# Tuning a nanobody against an Imm33 domain protein

The target was the immunity protein Imm33 domain-containing protein from Ferrimonadaceae.

Target sequence: MTDSQVTQGHRAEWLIVSQQVLDGALPGFVYRERPMGVGDSGWRVFSGEESGEYLAVPAHTQLLGCSELLARLPELAPQLVGPVGRVWERLDGRWTRVSDQGESE

Starting nanobody, numbered sequentially along the chain: QVQLVESGGGLVQPGGSLRLSCAASGFTFSDYVPGWFRQDPGKEREFVAALGLFGDITAYADSVKGRFTISRDNAKNTLYLQMNNPKPEDTAVYYCARDDGNLRLTATERYDYWGQGTQVTVSS

A model of the two together, with the target as the first chain:
Amino acid sequence: MTDSQVTQGHRAEWLIVSQQVLDGALPGFVYRERPMGVGDSGWRVFSGEESGEYLAVPAHTQLLGCSELLARLPELAPQLVGPVGRVWERLDGRWTRVSDQGESE
Amino acid sequence: QVQLVESGGGLVQPGGSLRLSCAASGFTFSDYVPGWFRQDPGKEREFVAALGLFGDITAYADSVKGRFTISRDNAKNTLYLQMNNPKPEDTAVYYCARDDGNLRLTATERYDYWGQGTQVTVSS
């Protein structure tokens, strides 16, 4: 993990963010999955309080530029770091990396 | 009524293997995110592994990463924990749990149903 390589790699990219976060909820669940298409960083940024029913409504998630999100929430910069398969969970105000076996698969 | 029934526990030698199963009934298993937790006597339950709500997220406690594998078979309504290379520190009662469709993985309070547990003992 070097912040400079990851940060530069997603400046022009977009991510998916939940409407709860855009409406002011603190981010609490962040992960990187395989990009869906051109420009997709793979990052998904949620409050962690969303239910599956909430997230099934298309209007409850938005595409946003990675730099646009970081301008609004600069404290997330350390969480937008890592390979596909990275998962961060915030509990009691602290971010914890929740590891998978092989990161990308 | 929701039921989760663990099986497959027992005595295992260090370096061996054991597979735990969790049979789910009373709900549409494929709609929910399952996980495994464990508890030592006198301690709180601790996170072991979970499948995430989205993508192919698999999550593991650092202490079991690379040794344990979580998987599910939706056709059989069954969750599995493959325990390879177990250590004496893995001795515990293992619990299968179902969340209520929430994104969170490691917080026990987000799981609304629990099985009875199955004892795993790794000889020292």

Every structure here was predicted, and each verdict on binding was computed from those structures rather than measured.

## CDR3 and its neighboring loops

The first mutant combined G101→P and L105→I in the nanobody's CDR3, and predicted binding was greatly reduced. In the parent, G101 made a backbone hydrogen bond with target G52, while L105 lay against target F29 and bonded through its backbone to target E89. The mutant could not be placed reliably on the target. Proline restricts the backbone and lacks an amide hydrogen, which may have mattered, though either replacement could have been responsible.

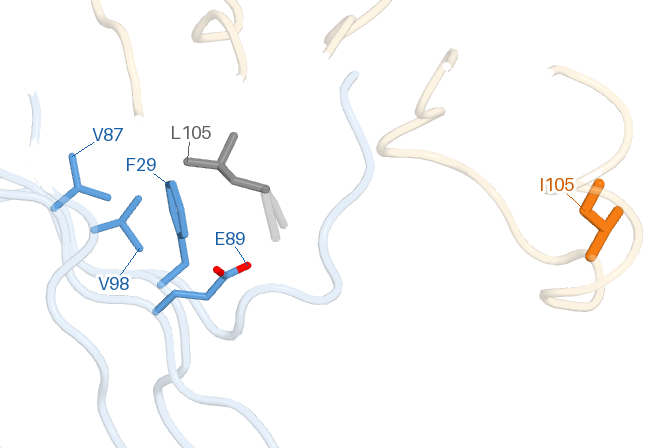
L105→I overlaid on the parent's pose, with the old side chain in gray, the new one in orange and target F29, V87, E89 and V98 in blue. In every panel, a dashed line is a polar contact in that particular model; the text follows the consensus of the predictions, so the two can differ.

G101→H on its own also sharply reduced predicted binding. No dependable pose remained to support the bond with target G52. Glycine can adopt backbone angles that other residues resist, and the loop may have needed that freedom.

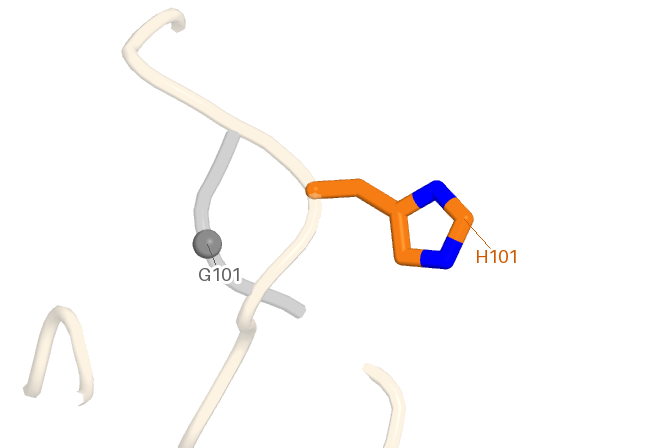
G101→H overlaid on the parent's pose, with no target residue near enough to draw.

Pairing F54→Y in CDR2 with T106→H in CDR3 left predicted binding much reduced. F54 had rested on target F46 and L55, while T106 had touched target V98 and hydrogen-bonded to target E89 through both backbone and side chain. The mutant's placement was uncertain, but a new hydroxyl at a hydrophobic contact and a ring in place of threonine were both plausible liabilities.

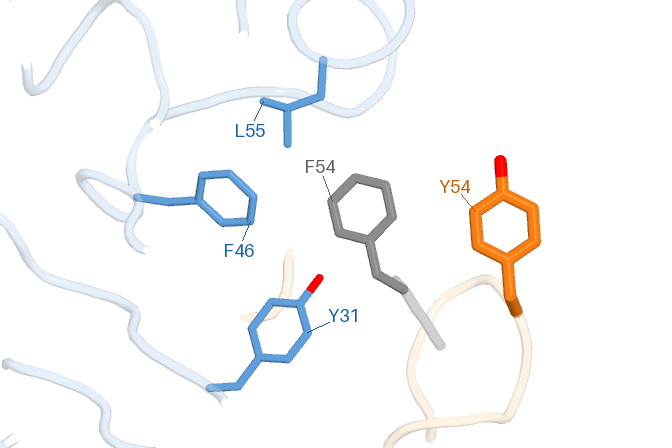
F54→Y overlaid on the parent's pose beside target Y31, F46 and L55.

With the nanobody's F29→L in CDR1 and L103→I in CDR3, predicted binding was greatly improved. Nanobody position 29 made no lasting target contact before or after. I103 kept leucine's hydrophobic contacts with target F29, F46 and L55, reached target G48 and formed a backbone hydrogen bond with target E50. Next door, N102 gained bonds to the backbone of target E49 and E50.

Isoleucine branches close to the main chain and may have settled the loop into a better shape, although the two replacements were never separated. The gain came despite losing R104's salt bridge to target E49 and F68's backbone bond to target Q101. This mutant became the parent.

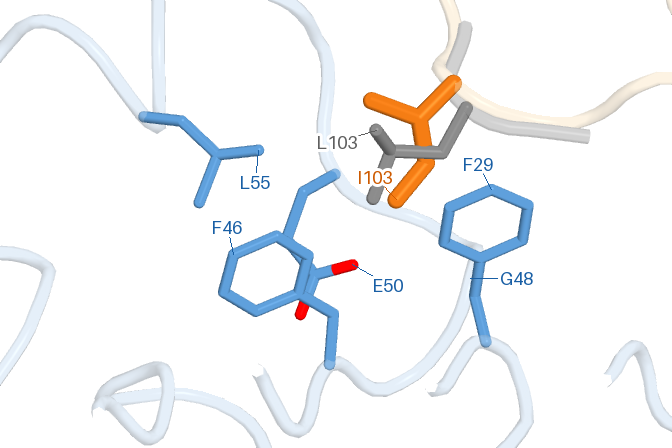
L103→I among target F29, F46, G48, E50 and L55.

## Around target E89 and along CDR2

L105→S and T106→G together strongly reduced predicted binding. The parent used these CDR3 residues to cover target F29 and hold target E89, and the mutant had no convincing pose. Shrinking both probably sacrificed hydrophobic contact along with the threonine's side-chain hydrogen bond.

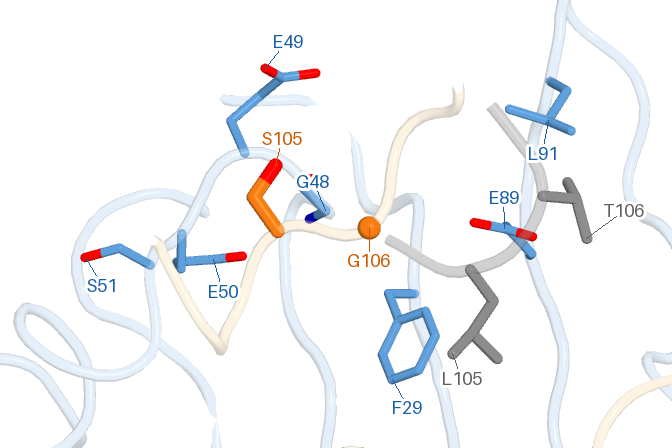
L105→S and T106→G overlaid on the parent's pose, near target residues including F29, E89 and L91.

Next came T106→S alone, and predicted binding was again greatly reduced. Serine retained a hydroxyl that could in principle bond to target E89, yet no reliable complex emerged. Threonine's extra methyl group apparently mattered, perhaps by nestling against that glutamate or by orienting the hydroxyl.

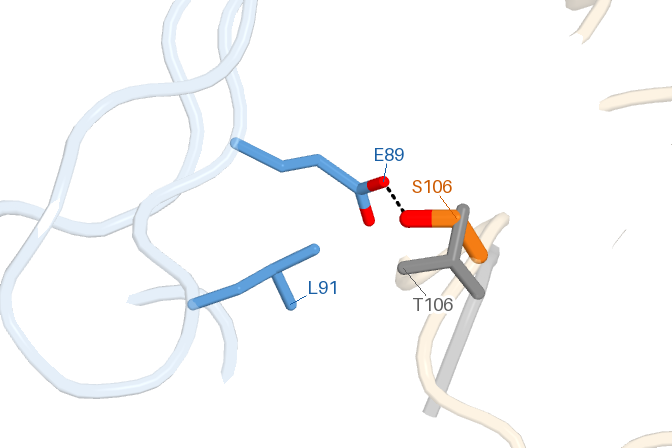
T106→S beside target E89 and L91.

In CDR2, L53→Y with T58→N reduced predicted binding by a wide margin. L53 had only grazed target G52, and T58 had hydrogen-bonded to target D100. The mutant's position was too uncertain for its contacts to explain the loss.

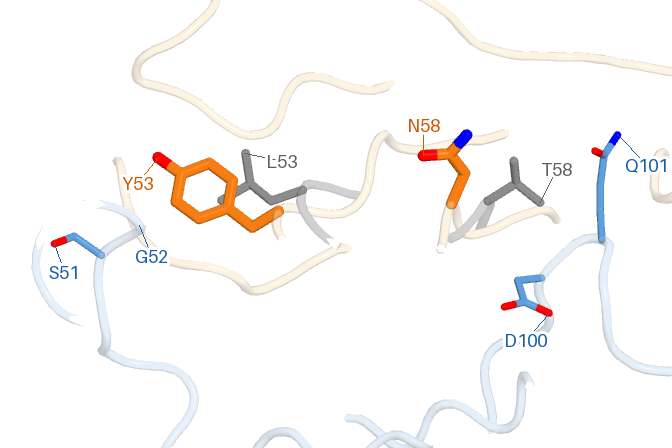
L53→Y and T58→N with target S51, G52, D100 and Q101.

Predicted binding was also far lower with F54→N and T106→I. The parent's F54 leaned on target L55 and its T106 bonded to target E89, whereas the mutant found no well-defined pose. Putting a polar group at a hydrophobic contact and a hydrophobic group at a polar one may have hurt both sites.

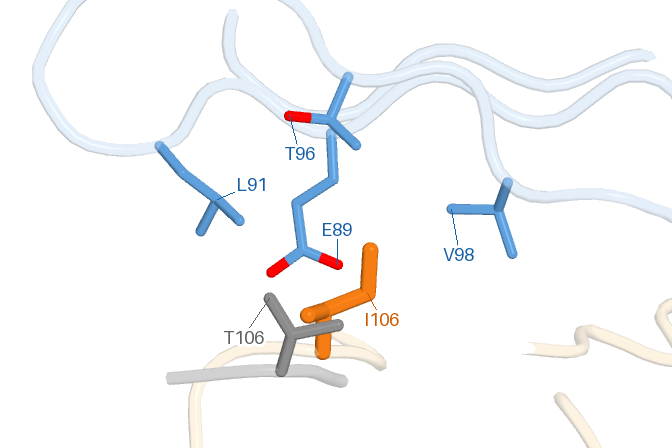
T106→I near target E89, L91, T96 and V98.

## CDR1 and the edge of CDR2

The single CDR1 replacement P34→V greatly improved predicted binding. Neither residue made a steady contact with the target, and a salt bridge between nanobody R104 and target E89 was lost, so the contacts did not explain the gain. Valine suits a β-strand better than proline does and may have given the binding loops better support. This mutant became the parent, carrying F29→L and L103→I forward too.

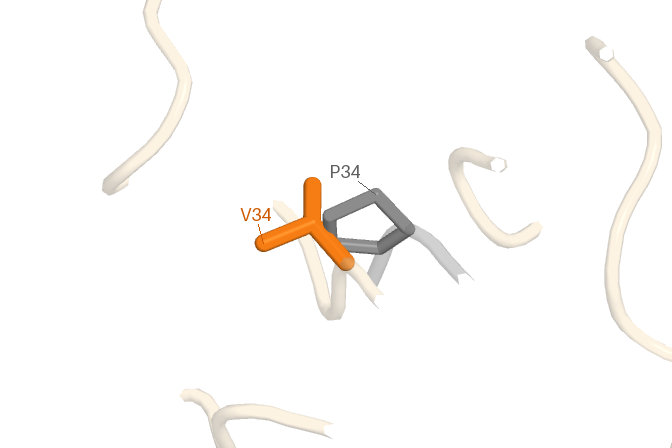
P34→V, with no target residue close enough to appear.

Adding L53→Y and G55→K in CDR2 sharply reduced predicted binding. Locally, the contacts looked richer. Where the old residues had merely brushed the target, Y53 hydrogen-bonded to the backbone of target G52, and K55 lay against target Y31 and formed a salt bridge with target E33. R104 also regained its bridge to target E89. However, framework K65 lost its bonds to the backbone of target R97 and S99, so the new contacts may have come at the expense of the fit elsewhere.

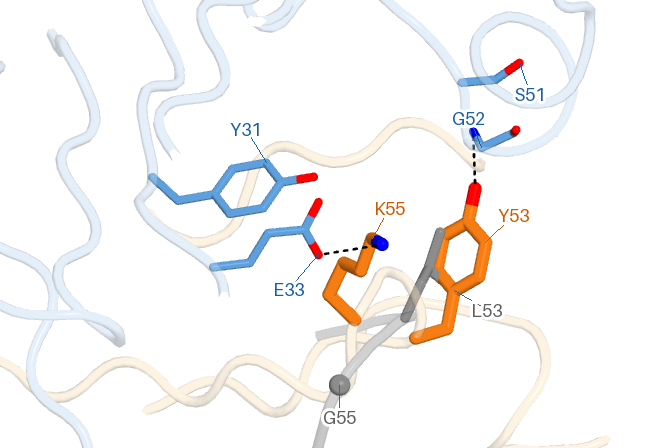
L53→Y and G55→K near target Y31, E33, S51 and G52, with the parent overlaid on the mutant's pose.

## The target's acidic loop and aromatic patch

N102→D in CDR3 left predicted binding greatly reduced. Asparagine had hydrogen-bonded to the backbone of target G48, E49 and E50. Aspartate lost those bonds and set a negative charge beside target E49, while framework contacts around target V98 and S99 rearranged. The two side chains are nearly the same size, so the likely problems were charge repulsion and the missing hydrogen bond donor.

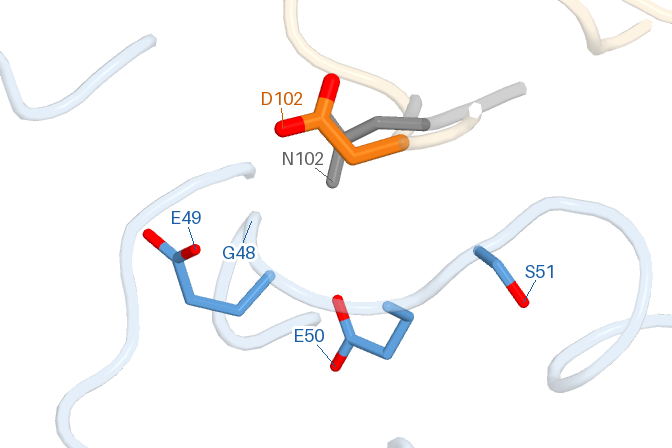
N102→D beside target G48, E49, E50 and S51.

When CDR2 received F54→Q and I57→V, predicted binding was heavily reduced. F54 had contacted target Y31 and L55, and I57 had fitted against target F29, Y31 and V87. The mutant gave no trustworthy pose, possibly because both replacements withdrew hydrophobic surface from this patch.

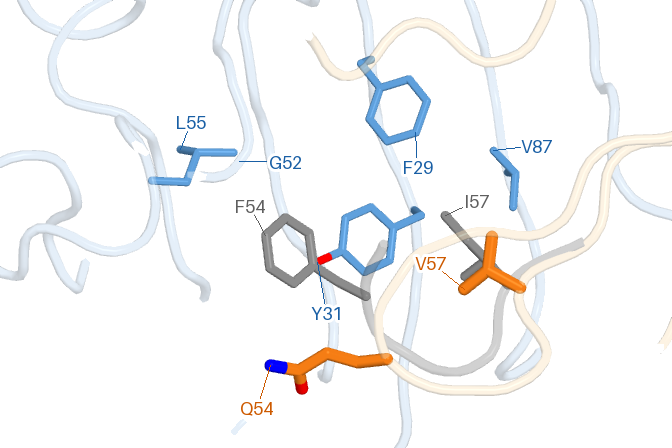
F54→Q and I57→V overlaid on the parent's pose, with target F29, Y31, G52, L55 and V87.

A large reduction in predicted binding also followed I57→T with R104→G. The smaller, more polar T57 only skimmed target Y31 and V87. G104 lost the hydrogen bonds that arginine had made to the backbone of target G28, G48 and R90, and nanobody N102 and K65 gave up some of their bonds as well. Weaker packing and a thinner hydrogen bond network could each have contributed.

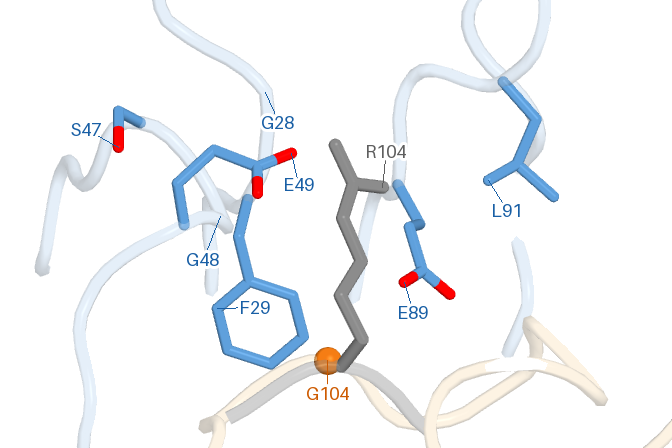
R104→G among target residues including G28, G48, E49 and E89.

I103→F alone greatly reduced predicted binding. Isoleucine had sat among target F29, F46 and L55 while bonding to the backbone of target E50, but the phenylalanine mutant could not be positioned with confidence. The ring was probably too large or the wrong shape for this site.

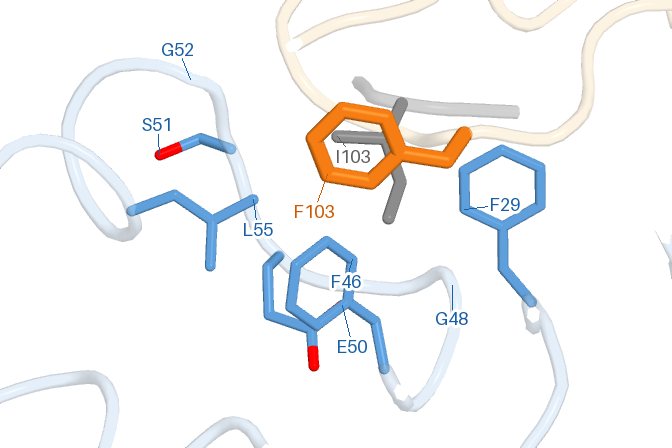
I103→F surrounded by target residues including F29, F46, E50 and L55.

## Near target V98 and across the interface

With L105→W and T106→K, predicted binding was much reduced. The parent's contacts with target F29, E89 and V98 gave way to an uncertain pose. Lysine might seem a natural partner for glutamate, but these two larger side chains may have crowded a site where the nanobody's backbone approached target E89 closely.

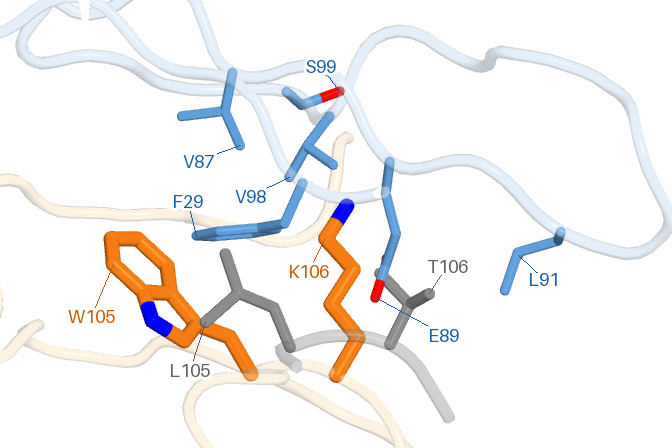
L105→W and T106→K near target residues including F29, V87, E89 and V98.

T58→V in CDR2 left predicted binding essentially unchanged. In this parent, T58 only lightly touched target V87, V98 and S99, and the similarly shaped valine just brushed target V98, S99 and D100. The hydroxyl therefore seemed dispensable. Elsewhere, R104 gained a salt bridge to target E89 and T106 lost contact with target V98. The replacement was not kept.

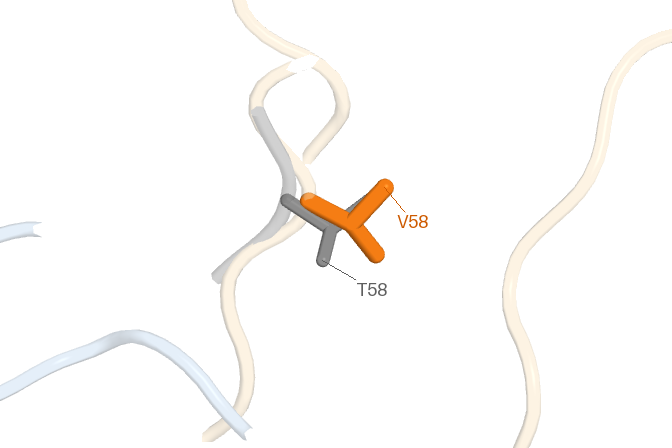
T58→V, with no target residue within drawing range.

Combining I57→V and N102→L strongly reduced predicted binding. V57 kept the contact with target Y31 but lost target F29 and V87. L102 rested on target S51, without asparagine's bonds to the target backbone. R104 gained salt bridges to target E49 and E89 while losing its bond to target G48, and those charge pairs apparently could not offset the losses.

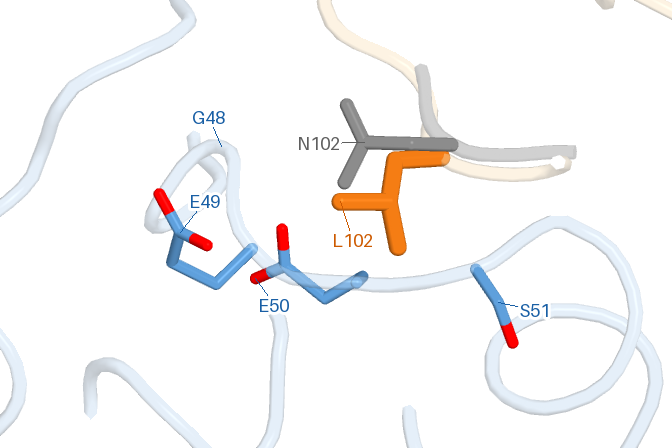
N102→L beside target G48, E49, E50 and S51.

## What the target wants from a binder

The best design carried F29→L, P34→V and L103→I. Its modelled interface was confident, and its predicted binding was greatly improved over the start.

Final sequence: QVQLVESGGGLVQPGGSLRLSCAASGFTLSDYVVGWFRQDPGKEREFVAALGLFGDITAYADSVKGRFTISRDNAKNTLYLQMNNPKPEDTAVYYCARDDGNIRLTATERYDYWGQGTQVTVSS

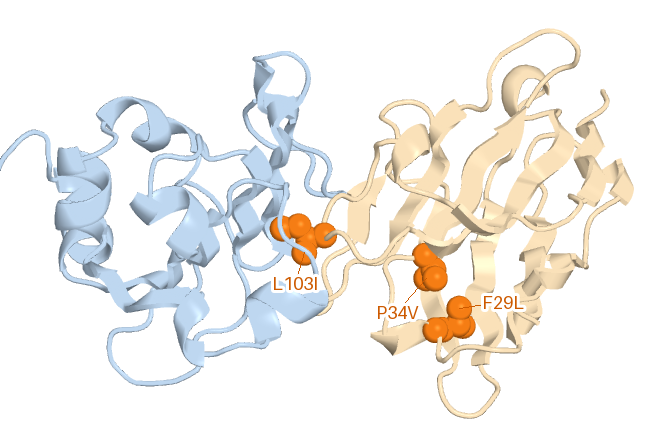
The final complex, with the target in pale blue, the nanobody in pale orange and the side chains from F29→L, P34→V and L103→I as orange spheres.

The predictions favored a CDR3 that combined close hydrophobic fit with hydrogen bonds to the target's backbone. Single replacements gave the clearest evidence: glycine at 101, a neutral hydrogen bond donor such as asparagine at 102, isoleucine rather than phenylalanine at 103, and threonine at 106 facing target E89. Away from the contact surface, they favored valine over proline at 34.

Paired replacements suggested, less directly, keeping the nanobody's hydrophobic F54, I57 and L105 against target F29, Y31, L55 and V87, and its long R104 within reach of the target backbone. Nanobody position 58 accepted either threonine or valine.

The predictions disfavored a negative charge beside target E49, extra bulk at nanobody positions 101 and 103, and even a small trim of T106. New salt bridges were a poor guide: against this acidic target, shape and backbone hydrogen bonds appeared to count for more.